# Editing a nanobody against endoribonuclease YbeY

The surface covered by this nanobody lay across several strands of endoribonuclease YbeY from Acidobacteriota, along with neighbouring loops and a helical flank. It presented a mixture of acidic, basic and aromatic side chains. All structures and outcomes described here were computed, and none was measured in an assay.

Target sequence: MEVETRSSASGAPSPARVRRVLSAAAAALGRRARDVSVYFCGDRRMTGLNRRWRRRSGPTDVLAFPAGGADSRFLGDIVISVPYATRQARHRGENVSREMDRLLLHGYLHLLGYDHETDHGQMEALESKLRRRLGIAEKTR

Starting nanobody: QVQLVESGGGLVQAEGSLRLSCLVSGDFSNALSLGWYRQAPGKQREFVARIYRSGSAAYADSVRGRFTISKDNSKKTLYLQMGSLQPEDTAVYYCRLLLDGDYWGQGTQVTVSS

Predicted starting complex, target first:
């Protein structure tokens, strides 16, 4: 699995950590490792992307842009807002690093074609199971 | 608002070559994603190629070894050199830029005759 990691915001996880989380998710799902791009940004860039992609106002924590095509070596793009994710982690009483791992998993499942808005909770159930198996469990308040 | 304009499409014989260009109305040196997609009649849009900030590239398996993506930041232009063209490459080709939004061009028709 090749993972391009870029950041325009401070506090992003290292490229090595991003690769470890996504490679472990692919292995846990029995999926062929395909290439992924991950971008860490601020709220301003996320707000622009969220408005256009999801047709919603304001920033969000993660967006996924699938490349499409079943034979593609490139799976797609994941975009994470570091300041948004940091605020959400603090609200939940979680370590920011674990929140970043959760968002990477969430984005990856979207790139694989899971969609929590149309799947009656299947993606959320799978995400929780993977986080538990990989040791990226969400801390309760 | 960023605009993308593709050019260089046309009719070409099988085994022929074309070079597509995509002129971007703004600077794309900080692009999050930059690449080419295509849509054949009656099919879903599919990935063709992308170029990373480093200058390395990724390709769909169906075009690997035949197509080459490149860019020129100073000219605000993305390129797709297409060689050994086959009738199956017939499609509308789109450039895509992920920057402060997800931008797509209007497309350029490539038709490969046998």
């Amino acid at each position: 699995m090749e993972v391009e990691t870029r950041s325009s915001a401070s506090g992003a996880p290292s490229p090595a950590r991003v690769r470890r989380v996504l490679s472990a998710a692919a292995a846990a799902l029995g999926r062929r490792a395909r290439d992924v791009s991950v971008y860490f940004c601020g709220d301003r860039r996320m707000t622009g992307l969220n408005r256009r992609w999801r047709r919603r106002s304001g920033p969000t924590d993660v967006l996924a842009f699938p490349a499409g095509g079943a034979d593609s070596r490139f799976l797609g793009d994941i975009v994470i807002s570091v300041p948004y994710a940091t605020r959400q982690a603090r609200h939940r009483g979680e370590n920011v690093s674990r929140e970043m791992d959760r968002l990477l998993l969430h984005g990856y499942l979207h790139l694989l074609g899971y969609d929590h808005e149309t799947d009656h909770g299947q993606m959320e159930a799978l995400e929780s199971k993977l986080r538990r198996r990989l040791g990226i469990a969400e801390k309760t308040r | 608002q960023v605009q993308l304009v593709e050019s260089g499409g046309g009719l070409v014989q099988a085994e022929g070559s074309l070079r597509l260009s995509c002129l971007v109305s703004g600077d794309f040196s900080n692009a999050l994603s930059l690449g080419w997609y295509r849509q054949a009649p009656g099919k879903q849009r599919e990935f063709v190629a992308r170029i990373y900030r480093s200058g390395s590239a990724a390709y769909a398996d169906s075009v690997r070894g035949r197509f080459t993506i490149s860019k020129d930041n100073s000219k605000k232009t993305l390129y797709l050199q297409m060689g050994s063209l086959q009738p199956e490459d017939t499609a509308v080709y789109y450039c895509r830029l992920l920057l402060d939004g997800d931008y797509w061009g209007q497309g350029t028709q490539v038709t490969v005759s046998s």

Residues are numbered sequentially along each chain, not by an antibody scheme, and belong to the binder unless assigned to the target.

In the starting model, the first binding loop, CDR1, placed Leu32 against target Tyr39 and hydrogen-bonded through Ser33 to target Asp77. In CDR2, Arg50 formed salt bridges with target Glu4 and Asp77. In CDR3, Arg96 also paired with target Asp77, while Leu98 and Asp102 lay against target Phe65.

## Design 1

In the variant combining Leu32 to Lys, Arg50 to Lys and Gly101 to Ile, predicted recognition of the target was poorer. The binder took a different pose, with Lys32 leaving target Tyr39 for target Thr5 and Arg6, and Ile101 meeting that tyrosine instead. Lys50 kept the salt bridge to target Glu4 but lost target Asp77 and Ser37, perhaps because lysine cannot engage as many partners as arginine. The starting design remained the running best.

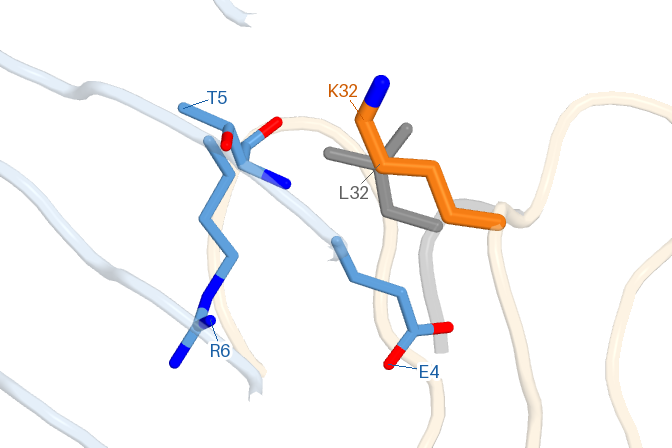
Leu32 to Lys near target Glu4, Thr5 and Arg6, with the old binder laid onto the new pose, the old side chain gray, the new one orange and target residues blue. In every panel, a dashed line is a polar contact in that particular model; the discussion ignores those that don't recur across predictions.

## Design 2

With Tyr52 to Arg and Leu99 to Phe, affinity was predicted to increase. In CDR2, Arg52 preserved the tyrosine's contact with target Glu4 and added a salt bridge to target Glu2, a plausible match for this acidic patch. In CDR3, Phe99 rested against target Arg45, which leucine had only grazed. Elsewhere, Asp61 paired with target Arg73, and Arg50 lost its bridge to target Asp77. Both edits were carried forward, their separate contributions unknown.

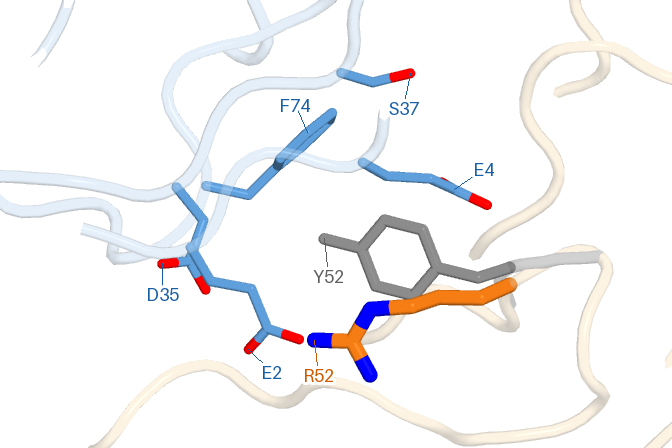
Tyr52 to Arg near target Glu2, Glu4 and Asp35.

## Design 3

Against the running best, the variant with Leu32 to Val and Arg52 to Tyr lost on predicted affinity. Valine still touched target Tyr39 but lacked the backbone hydrogen bond that Leu32 had made to target Arg6, and tyrosine gave up the salt bridge to target Glu2. Arg50 regained target Ser37 and Asp77, apparently without compensating. Neither edit was kept.

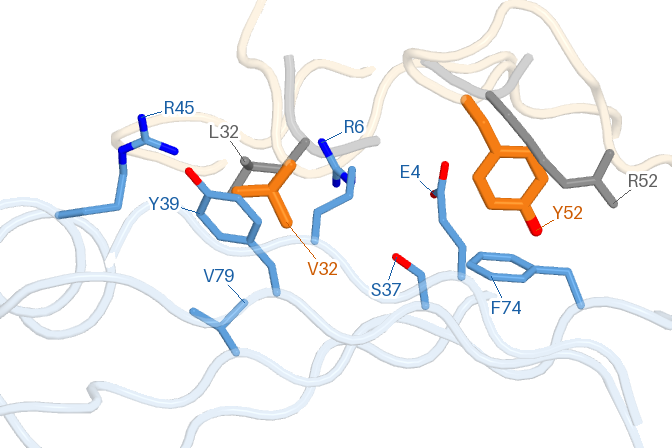
Leu32 to Val and Arg52 to Tyr near target Glu4, Arg6 and Tyr39.

## Design 4

Once Arg52 to Phe, Ala58 to Ser and Phe99 to Leu were introduced, the nanobody became a weaker binder in the model. Phe52 packed broadly, and Ser58 added hydrogen bonds to target Asp35 and the backbone of target Phe74. However, the bridge to target Glu2 vanished and Leu99 scarcely reached target Arg45. These losses may have outweighed the gains, and the edits were discarded.

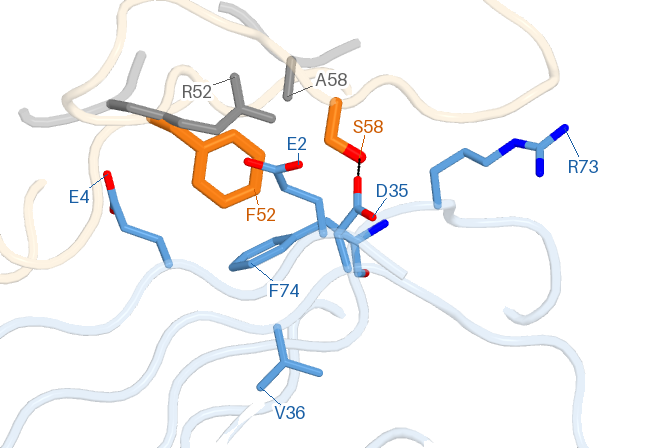
Arg52 to Phe and Ala58 to Ser near target Glu2, Glu4, Asp35 and Phe74.

## Design 5

In the variant with Leu32 to Lys and Asp102 to Thr, predicted recognition was far poorer. The original residues had rested on target Tyr39 and Phe65, respectively. The variant could not be placed reliably, so no new contacts explained the drop, although a lysine near target Arg6 might have been unfavorable. The running best stood.

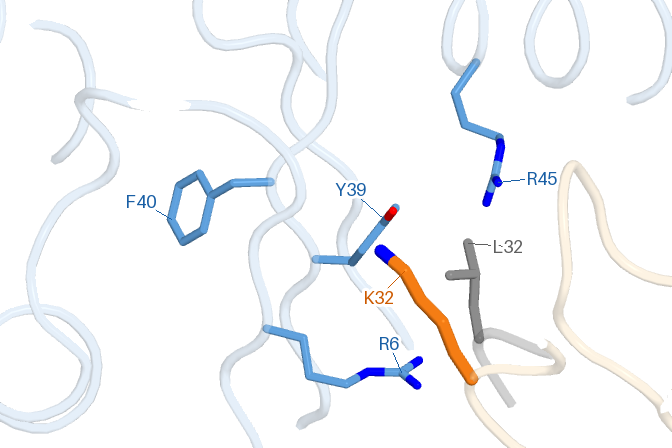
Leu32 to Lys, with the variant laid onto the earlier design's pose, near target Arg6, Tyr39 and Arg45.

## Design 6

With Arg50 to Ser, Arg53 to Glu and Tyr59 to Met, all in CDR2, affinity was expected to decrease sharply. Glu53 turned a like-charge encounter with target Arg6 into a salt bridge, and position 59 remained peripheral. The short Ser50, however, lost both target Glu4 and Phe74, and Ser33 lost its bond to target Asp77. Removing Arg50 seemed the likeliest cause, and none of the edits was retained.

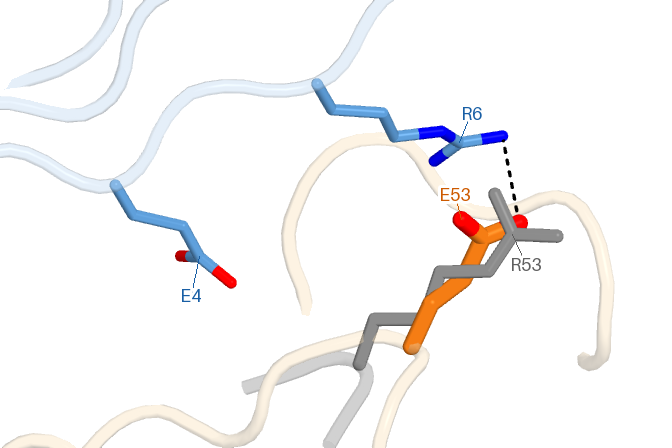
Arg53 to Glu beside target Glu4 and Arg6.

## Design 7

Against the running best, the variant with Ala31 to Val and Tyr103 to Trp tied on computed affinity. Position 31 bonded to target Arg6 through its backbone, which valine preserved. Trp103 exchanged a hydrogen bond to target Arg52 for packing against it, possibly an even trade. The running best was unchanged.

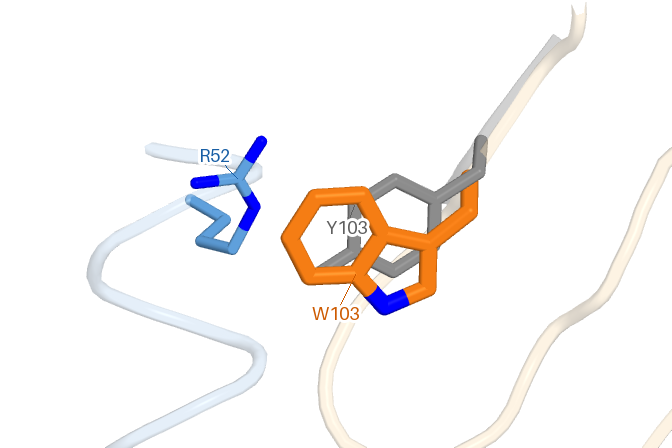
Tyr103 to Trp beside target Arg52.

## Design 8

Once Leu32 to Ile and Arg53 to Tyr were introduced, the nanobody was predicted to bind more tightly. Isoleucine, which branches closer to the backbone, touched target Val79 as well as Tyr39. Its backbone no longer bonded to target Arg6, but that of Asn30 did. Tyr53 kept the arginine's contacts with target Glu4 and Arg6 while presumably relieving repulsion from the latter. The pair entered the running best together.

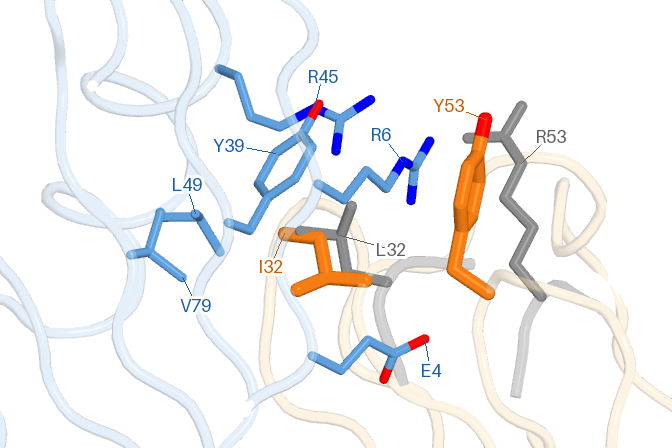
Leu32 to Ile and Arg53 to Tyr near target Glu4, Arg6, Tyr39 and Val79.

## Design 9

In the variant with Ser33 to Glu and Asp100 to Asn, modelled recognition was poorer. Serine's hydrogen bond to target Asp77 gave way to a larger, negative side chain pressed against that same acid, a likely penalty. Position 100 only skimmed the target's helical flank before and after. Both edits were dropped.

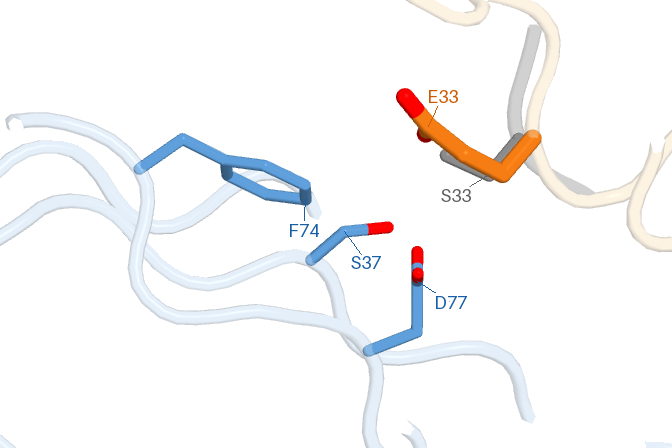
Ser33 to Glu near target Ser37, Phe74 and Asp77.

## Design 10

With Ile32 to Leu, Tyr53 to Phe and Phe99 to Leu, affinity was predicted to stay about the same. Leu32 lost target Val79, and Leu99 made only faint contact with target Arg45. Wider packing by Phe53 across target Glu4, Thr5 and Arg6, along with new contacts from Tyr103 and Trp104, may have offset this. The running best was retained.

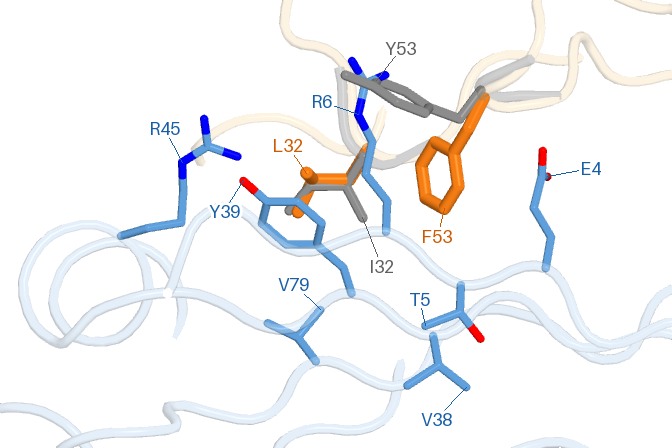
Ile32 to Leu and Tyr53 to Phe near target Glu4, Arg6, Tyr39 and Val79.

## Design 11

Against the running best, the variant with Tyr53 to Phe, Tyr59 to Phe and Tyr103 to Arg drew level on predicted affinity. Phe53 again packed more widely, and position 59 stayed marginal. Arg103 brought positive charge near target Arg52, while Asn30 and Ala31 lost their backbone bonds to target Arg6. Gains and losses may have cancelled, and the edits were not adopted.

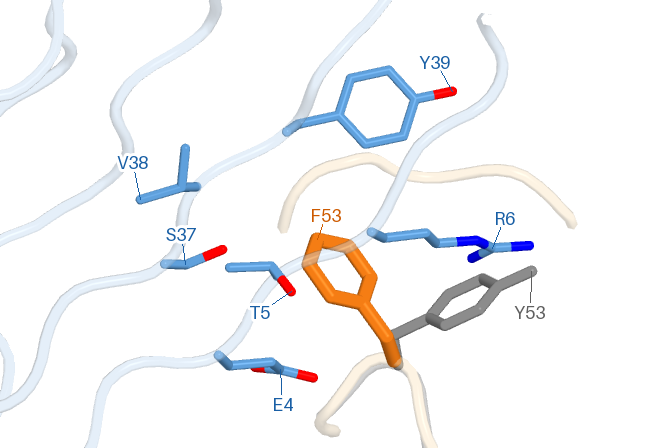
Tyr53 to Phe near target Glu4, Thr5, Arg6 and Tyr39.

## Design 12

Once Tyr53 to Glu and Gly101 to Glu were introduced, modelled binding became neither tighter nor weaker. Glu53 lost the backbone bond to target Glu4 but paired with target Arg6. Glu101 paired with target Arg51, where glycine had made little contact. These salt bridges may only have repaid the cost of drawing charges out of water. Neither edit was carried forward.

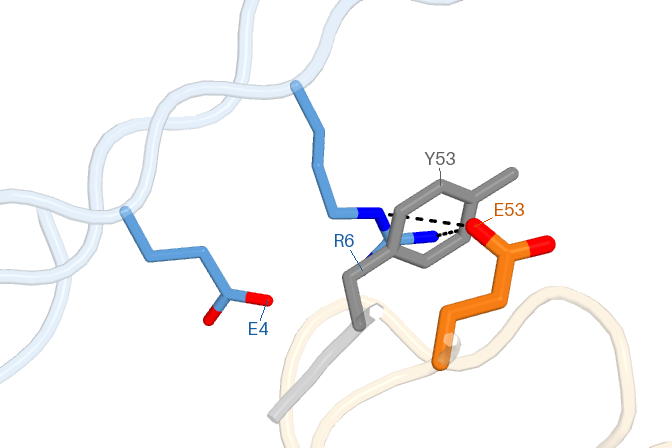
Tyr53 to Glu beside target Glu4 and Arg6.

## Design 13

In the variant with Arg52 to Phe and Phe99 to Leu, computed recognition was poorer. Phe52 touched target Glu4 and Phe74 but could not form the salt bridge to target Glu2, and Leu99 lost most contact with target Arg45. Because Leu99 had been tolerated in design 10, albeit alongside other edits, the missing arginine was the stronger suspect. The running best stood.

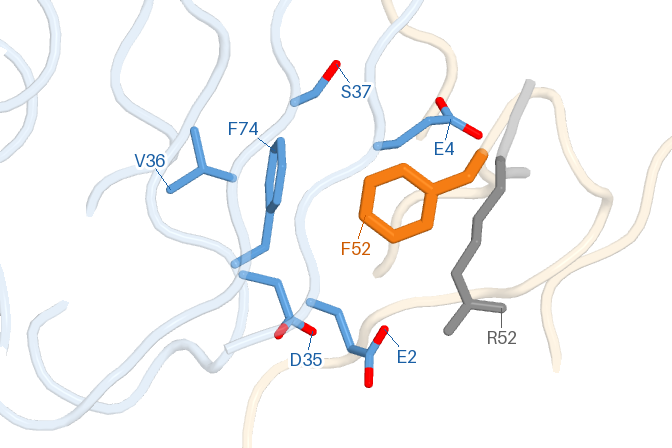
Arg52 to Phe near target Glu2, Glu4, Asp35 and Phe74.

## Design 14

With Ala58 to Ser, Phe99 to Trp and Asp100 to Ser, affinity was expected to increase. Trp99 maintained packing against target Arg45 and added a hydrogen bond involving the backbone, while both serines made only glancing contacts. A broad aromatic ring suits an arginine neighbour, so tryptophan plausibly helped, though its effect was not isolated. All three edits joined the running best.

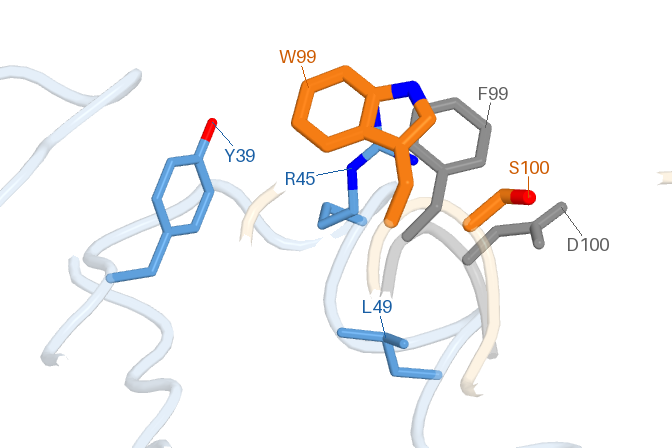
Phe99 to Trp and Asp100 to Ser near target Tyr39, Arg45 and Leu49.

## Design 15

Against the running best, the variant with Ile32 to Thr and Ser100 to Asn lost on modelled affinity. The smaller, more polar threonine kept target Tyr39 but no longer reached target Val79. Asn100 remained peripheral, and Trp99 lost its hydrogen bond to target Arg45. Either loss could have mattered, and the edits were discarded.

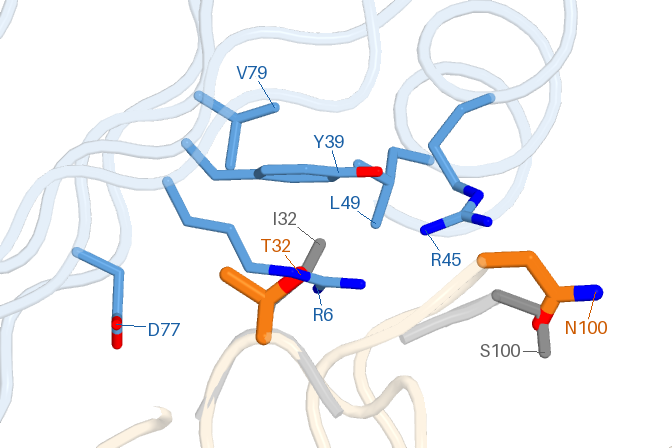
Ile32 to Thr and Ser100 to Asn near target Tyr39, Arg45, Leu49 and Val79.

## Design 16

Once Ile32 to Gln, Arg50 to Trp and Arg52 to Tyr were introduced, predicted binding became far weaker. Ile32 had covered target Tyr39 and Val79, Arg50 had paired with target Glu4, and Arg52 had by then paired with target Asp35. No dependable pose emerged, so harm from removing that hydrophobic side chain and both charges could only be inferred. The edits were not kept.

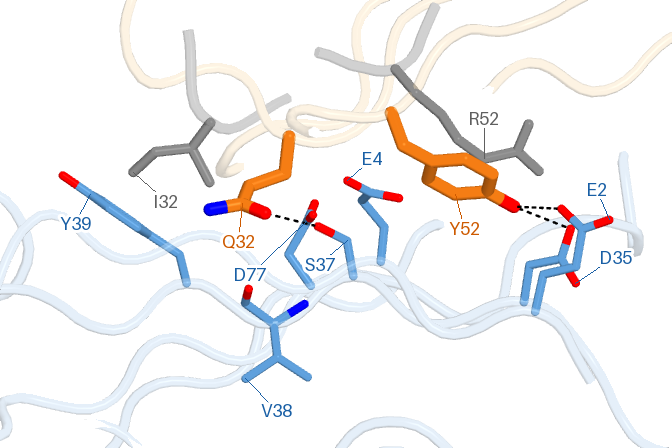
Ile32 to Gln and Arg52 to Tyr, shown with target Glu2, Glu4, Asp35 and Tyr39.

## The overall best design

Design 14 was the best overall, with far better predicted binding than the start. Its net edits were Leu32 to Ile, Tyr52 to Arg, Arg53 to Tyr, Ala58 to Ser, Leu99 to Trp and Asp100 to Ser.

Final sequence: QVQLVESGGGLVQAEGSLRLSCLVSGDFSNAISLGWYRQAPGKQREFVARIRYSGSASYADSVRGRFTISKDNSKKTLYLQMGSLQPEDTAVYYCRLLWSGDYWGQGTQVTVSS

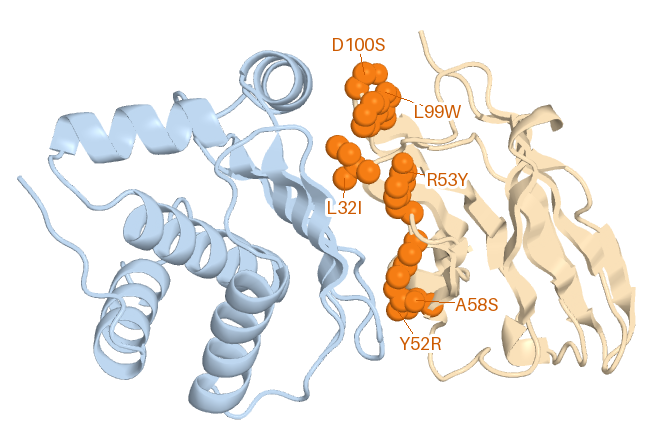
The whole final complex, with the target pale blue, the binder pale orange and side chains that differ from the start as orange spheres.

## What the target wants from a binder

Because edits always came in groups, preferences at single positions were inferred. The predictions favored arginines at binder positions 50 and 52, facing the acidic patch of target Glu2, Glu4 and Asp35. They favored isoleucine or leucine at 32 against target Tyr39, and a small hydrogen-bonding residue at 33 beside target Asp77. Tyrosine, phenylalanine or glutamate suited position 53, next to target Arg6. Tryptophan at 99 fitted against target Arg45, although an aromatic ring there did not appear essential. Arg96, Leu98 and the framework residues Tyr37 and Phe47 also carried the interface but were never varied.

The predictions argued against replacing the arginine at 50 or 52, putting a smaller, polar or charged residue at 32, or placing an acid at 33. Extra contacts alone did not ensure better predicted binding, and the favored designs combined matched charges with close hydrophobic packing.